# Reading a nanobody interface, substitution by substitution

The target is a polymerase nucleotidyl transferase domain-containing protein from Alphaproteobacteria, and the sequence may cover just one domain. The site of interest is mainly helical, with adjoining loops and a short stretch of strand.

Target: MTRDEVVAALRLHAELFTRFGVKGASLFGSVVRDEAKPMSDVDLMVEFLPGQPGGLFRYVELKHALEGVLGRPVDLITKNNIKPRLKERILAECLPVFGDEVCEA

Starting nanobody (VHH): QVQLQESGGGLVQAGGSLRLSCAGSGRISEILLDAWFRQAPGKEREFVSSIFTRSGRIVYRDSVKGRFTIARDNAANAVYLQMNSLKPEDTAVYYCAANGSDSEESYWGQGTQVTVSS

Every structure here, and every judgment of whether binding rises or falls, comes from computation rather than measurement. Residues are numbered sequentially along each chain, not by an antibody scheme. Substitutions are always in the binder, and each step modifies the best design so far, called the parent. The starting design cannot be placed reliably on the target, so its residues have no assignable contacts.

## The binder's CDR loops

Q: A97, at the base of CDR3, has no known partner. What's the verdict on A97L?

A: Unfavourable, with weaker predicted binding. The pose stays uncertain, so contacts cannot explain the result.

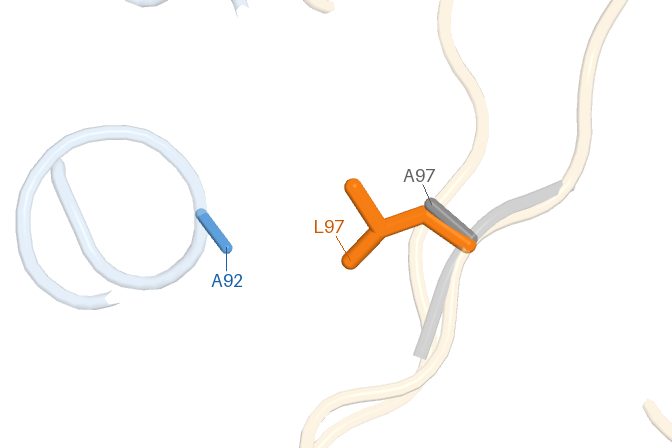
A97L near target A92, with the old binder overlaid on the new pose; in close-ups the old side chain is gray, the new one orange and target residues blue. In every panel, a dashed line is a polar contact in that particular model; the discussion ignores those that don't recur across predictions.

Q: Do L33D in CDR1 and S103H in CDR3, both at positions without defined contacts, make a better or a worse binder?

A: A worse one, by prediction, and no dependable pose emerges. Trading a hydrophobic side chain for a charge may be costly, but the two effects cannot be separated.

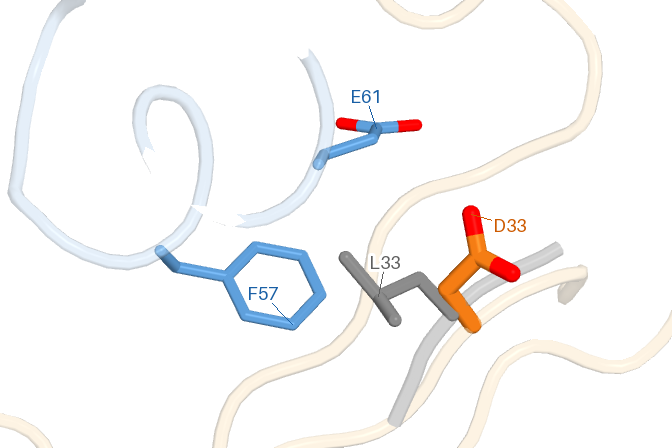
L33D with target F57 and E61, the old binder overlaid on the new pose.

Q: F52 in CDR2 has no established contact. If F52I were built, would it beat the parent?

A: Probably not; it is predicted to fall short. Isoleucine stays hydrophobic but lacks the flat ring, which may matter, though the placement is too uncertain to tell.

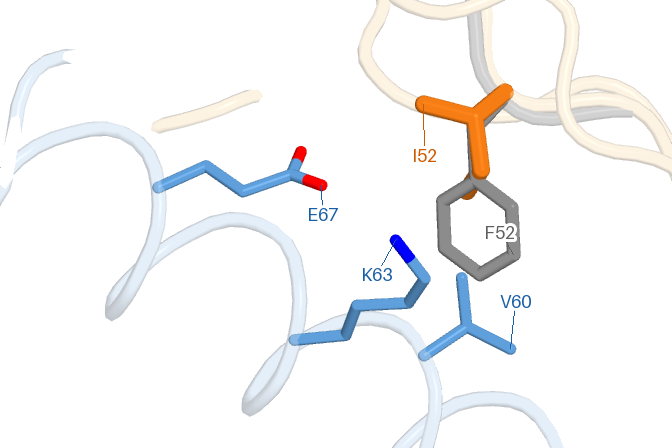
F52I with target V60, K63 and E67, the old binder overlaid on the new pose.

Q: How does S103D fare, putting a negative charge on a CDR3 position with no known partner?

A: Unfavourably: computed binding weakens. With the binder still unplaced, no particular repulsion can be blamed.

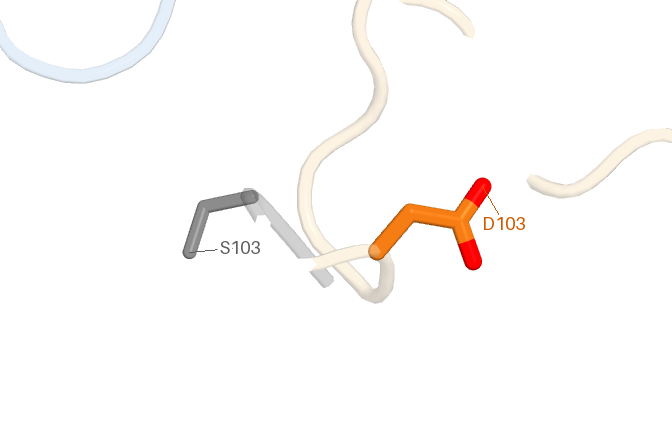
S103D, the old binder overlaid on the new pose, with no target residue close enough to draw.

Q: L33N in CDR1, R57K in CDR2, and S101Y and S106M in CDR3 all replace residues of unknown role. Is the binder better or worse?

A: Worse, in the model. The pose remains unresolved, and none of the substitutions can be singled out.

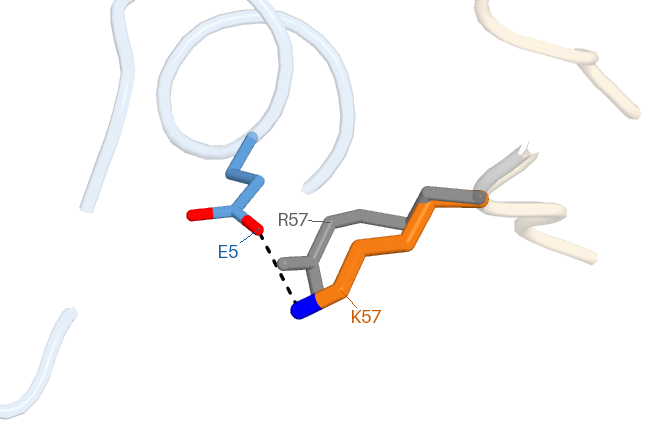
R57K with target E5, the old binder overlaid on the new pose.

Q: Would S106V, at a CDR3 position with no assigned contact, outdo the parent?

A: Probably not; weaker binding is expected. Valine adds hydrophobic surface, but no trustworthy interface forms to make use of it.

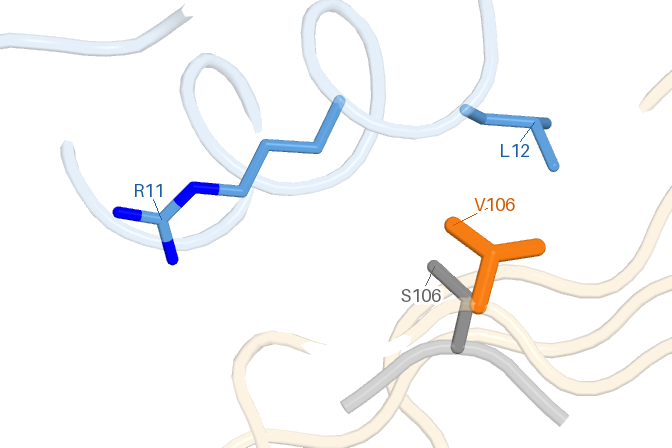
S106V with target R11 and L12.

Q: What's the verdict on S55N, where the CDR2 serine has no identified partner?

A: Unfavourable, by prediction. Both side chains can form hydrogen bonds, but the docking is too doubtful to show why the longer amide does worse.

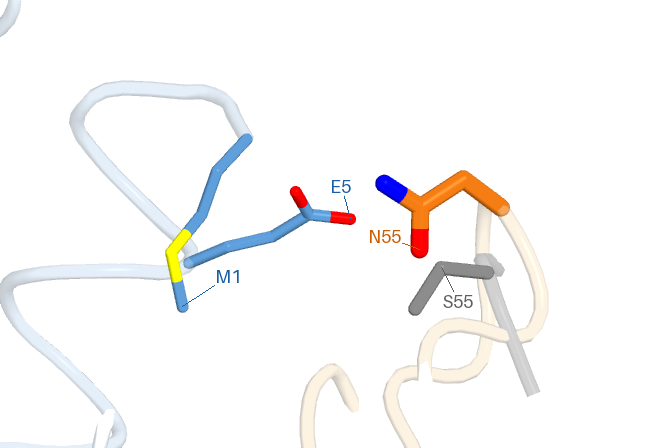
S55N with target M1 and E5.

Q: L33 in CDR1 has no defined contacts. Does L33Q alone help or hurt?

A: It hurts predicted binding, and the pose stays unsettled. Because this substitution is isolated, it suggests that position 33 prefers a hydrophobic side chain, in line with the variants carrying aspartate and asparagine.

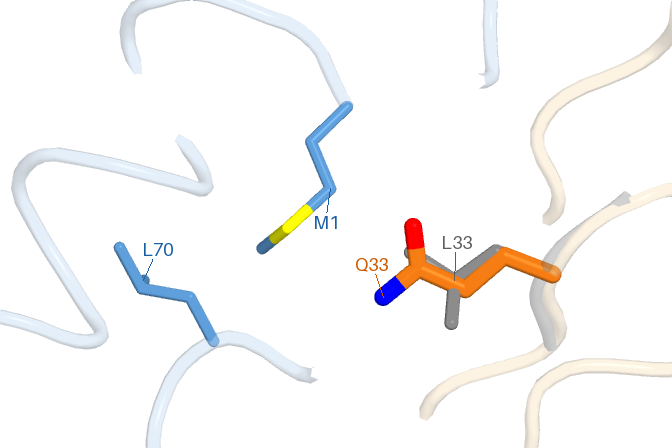
L33Q with target M1 and L70, the old binder overlaid on the new pose.

Q: With the partners of F52 in CDR2 unknown, would F52L beat the parent?

A: Probably not; it is modelled as weaker, again without a reliable placement. Both leucine and isoleucine trail phenylalanine, so the ring's size or shape may count.

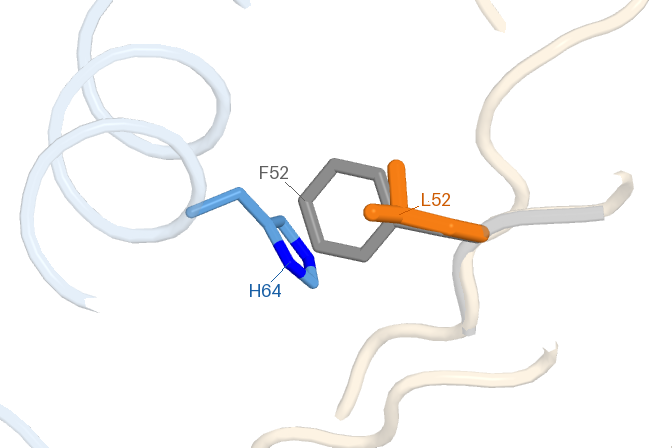
F52L with target H64, the old binder overlaid on the new pose.

Q: How do N99F and S101T fare together, replacing CDR3 residues that have no assignable contacts?

A: Unfavourably, with weaker computed binding. The added bulk yields no firm pose, and the cause is unclear.

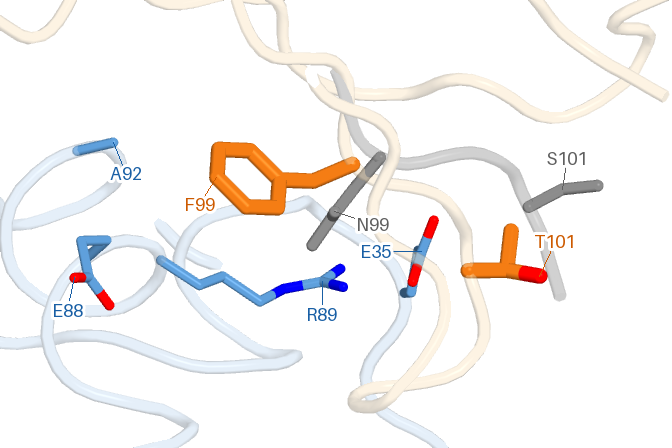
N99F and S101T with target E35, E88, R89 and A92, the old binder overlaid on the new pose.

Q: Does A35M, at the end of CDR1 and without a known partner, make a better or a worse binder?

A: A worse one, as predicted. Methionine needs much more room than alanine, but the uncertain pose cannot show whether crowding is responsible.

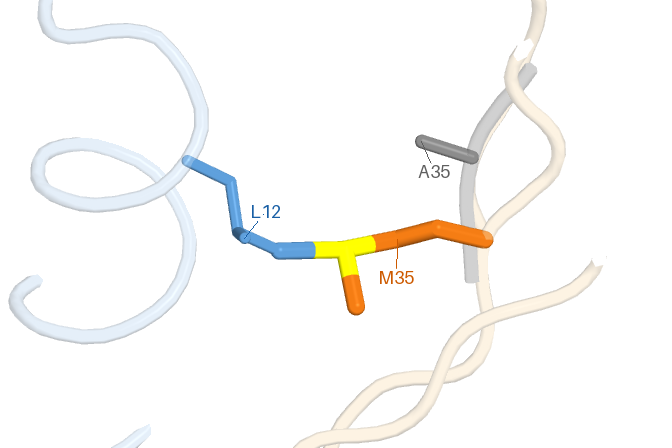
A35M with target L12.

Q: Would L33H in CDR1, F52K in CDR2, and A97L and N99R in CDR3, all lacking defined contacts, together beat the parent?

A: Probably not; they are expected to fall short, and the binder remains unplaced. A97L is already unfavourable alone, and positions 33 and 52 lose hydrophobic character, but the blame cannot be divided.

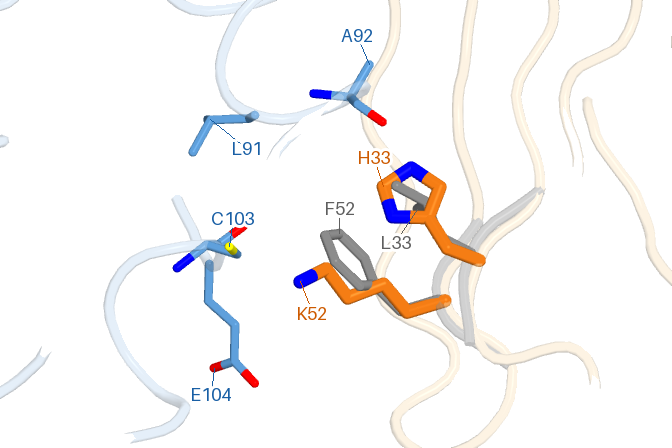
F52K and L33H with target L91, A92, C103 and E104, the old binder overlaid on the new pose.

## Position 32 in CDR1

Q: L32 has no established contact. What's the verdict on L32I?

A: Favourable: predicted binding improves, and this becomes the parent. A credible pose appears, with I32 resting against target D4 and A8, one helical turn apart. Isoleucine branches closer to the backbone than leucine, which may steady the loop or fit better beside the small alanine.

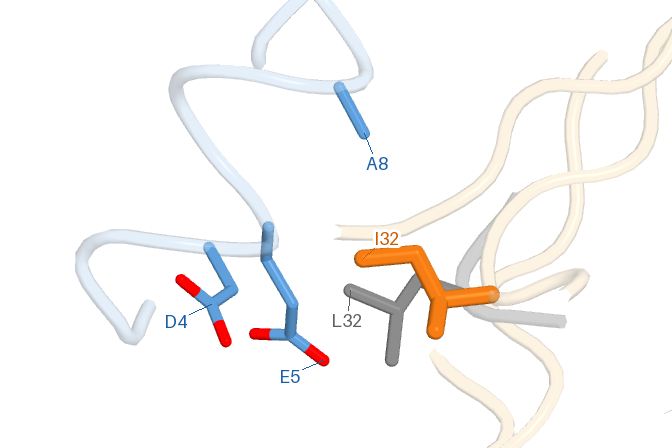
L32I with target D4, E5 and A8.

Q: I32 lies against target D4 and A8, while E104 in the binder's CDR3 makes no lasting contact. Are I32N and E104D together better or worse?

A: Far worse, by prediction, and the reliable pose is lost. A polar amide probably suits the methyl group of target A8 poorly, though E104D may contribute. The L32I design remains the parent.

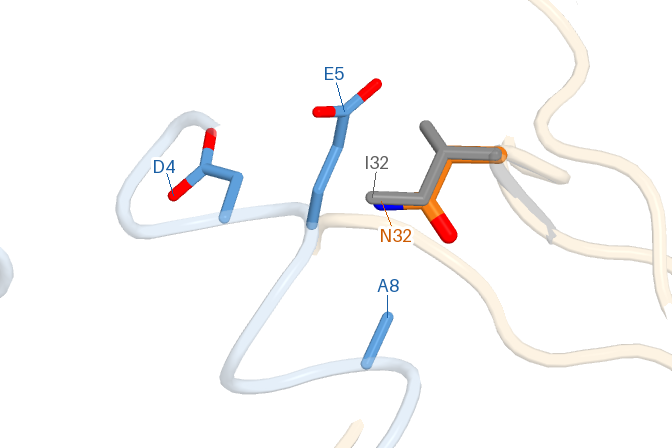
I32N with target D4, E5 and A8, the variant overlaid on the earlier design's pose.

## CDR3

Q: Binder S101 touches target D4, and binder E104 has no persistent partner. Would S101A with E104Y beat the parent?

A: Most likely, yes: the predicted gain is large, and both are carried forward. Y104 hydrogen-bonds to target D4 and lies against D4, V7, A8 and R11, while A101 makes no steady contact. Elsewhere, I32 reaches target E5 and F52 reaches target A9, though N99 loses its hydrogen bond to the backbone of target A8.

Tyrosine plausibly helps by offering a ring to cover the helix and a hydroxyl for the aspartate, while removing a negative charge near an acidic patch. No variant separates its contribution from that of S101A.

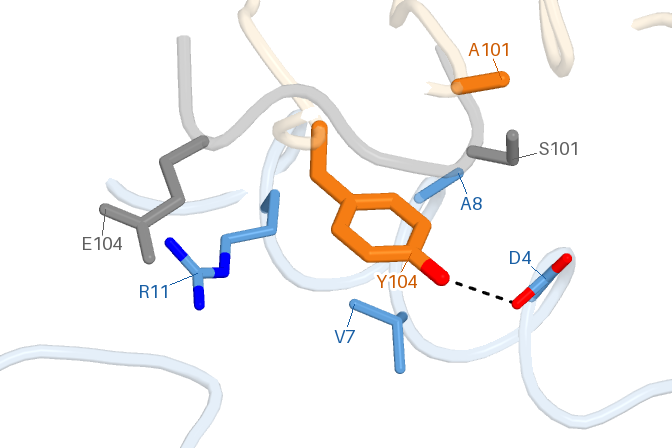
E104Y and S101A with target D4, V7, A8 and R11.

Q: G100 has no regular contact with the target. What's the verdict on G100S?

A: Unfavourable, with weaker modelled binding. Serine finds no partner either, so contacts do not explain it. The loop may need a backbone shape that glycine adopts more easily.

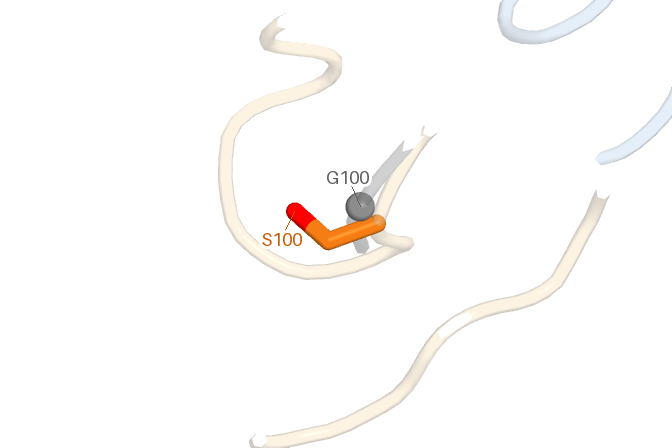
G100S, with no target residue close enough to draw.

Q: S103 also has no lasting target contact. Does S103E make a better or a worse binder?

A: A much worse one, by prediction. E103 only grazes target R11, while I32 loses target E5, F52 loses target A9 and A97 loses target L12. Losses across all three loops suggest that the binder shifts. Aspartate is also unfavourable here in the starting design, so negative charge may be unwelcome despite the nearby arginine.

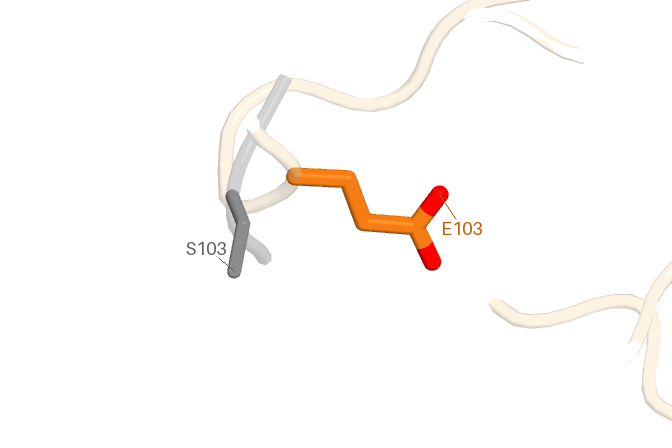
S103E, with no target residue close enough to draw.

## CDR1 and CDR2

Q: In CDR1, I32 contacts target D4, E5 and A8, and L33 contacts target A8, A9 and L12. Neither D34 beside them nor I58 in CDR2 has a steady partner. Would I32V, L33I, D34I and I58T together beat the parent?

A: Most likely, yes; predicted binding improves, and all four are kept. V32 retains target E5 and A8 but not D4, I33 keeps the leucine's partners, and I34 and T58 stay out of steady contact.

CDR3 also adjusts. N99 meets target L12 as A97 leaves it, and A101 touches target D4 and hydrogen-bonds through its backbone to target R11. Y104 loses both its packing and its hydrogen bond with D4, so the design does not seem to depend on that bond. A run of β-branched residues may shape CDR1 more suitably, but no single substitution can take the credit.

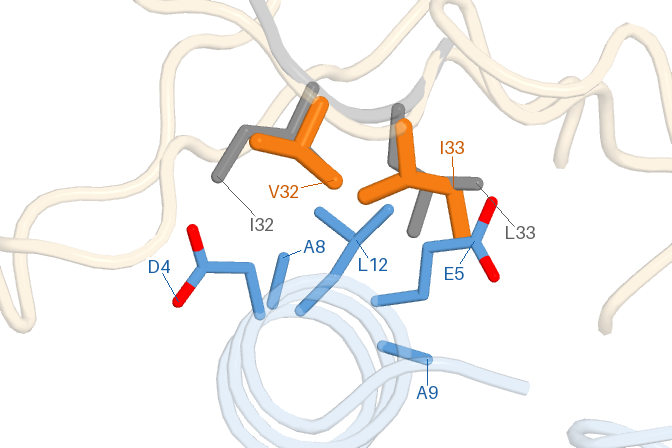
L33I and I32V with target D4, E5, A8, A9 and L12.

## The whole interface

This last variant is the best overall, with a confidently modelled interface and far better predicted binding than the start. It carries L32V, L33I, D34I, I58T, S101A and E104Y.

Final nanobody: QVQLQESGGGLVQAGGSLRLSCAGSGRISEIVIIAWFRQAPGKEREFVSSIFTRSGRTVYRDSVKGRFTIARDNAANAVYLQMNSLKPEDTAVYYCAANGADSYESYWGQGTQVTVSS

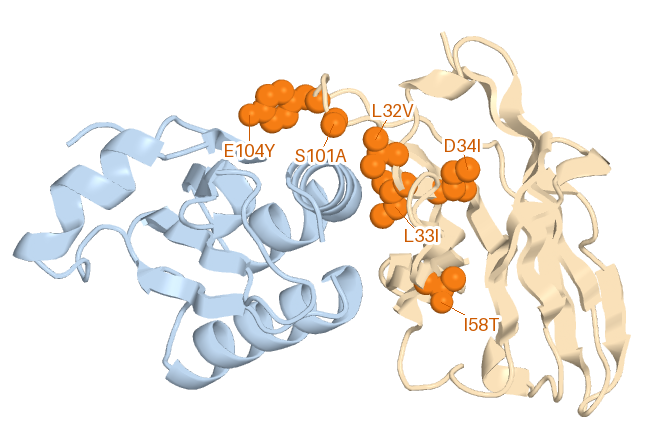
The final complex, with the target pale blue, the binder pale orange and side chains that differ from the start as orange spheres.

The predictions favor hydrophobic cover for the helical face formed by target A8, A9 and L12. That means β-branched isoleucine or valine at binder position 32, leucine or isoleucine at 33, and phenylalanine at 52, which meets target M1, E5 and A9. In CDR3 they favor Y104, against target R11 and V97, together with a small A101, while N99 lies along target A8, R11 and L12.

Polar partners surround this core. Binder R54 forms a salt bridge with target D4, S55 hydrogen-bonds to target E5, and R57 hydrogen-bonds to the backbone of target L70 and G71, where binder V59 also rests. The framework contributes too: F37 covers target L12 and H13, F47 meets target H13 and V69, and E44 and R45 form salt bridges with target R19 and E15, respectively. Most of these roles come from the final model and are untested by substitution.

The predictions argue against polar residues at binder positions 32 and 33, losing the ring at 52, and acidic residues at 103, although the evidence at 33 and 52 comes from uncertain poses and that at 32 from a paired change. They also favor keeping G100 and S103, which seem to matter even without steady target contacts.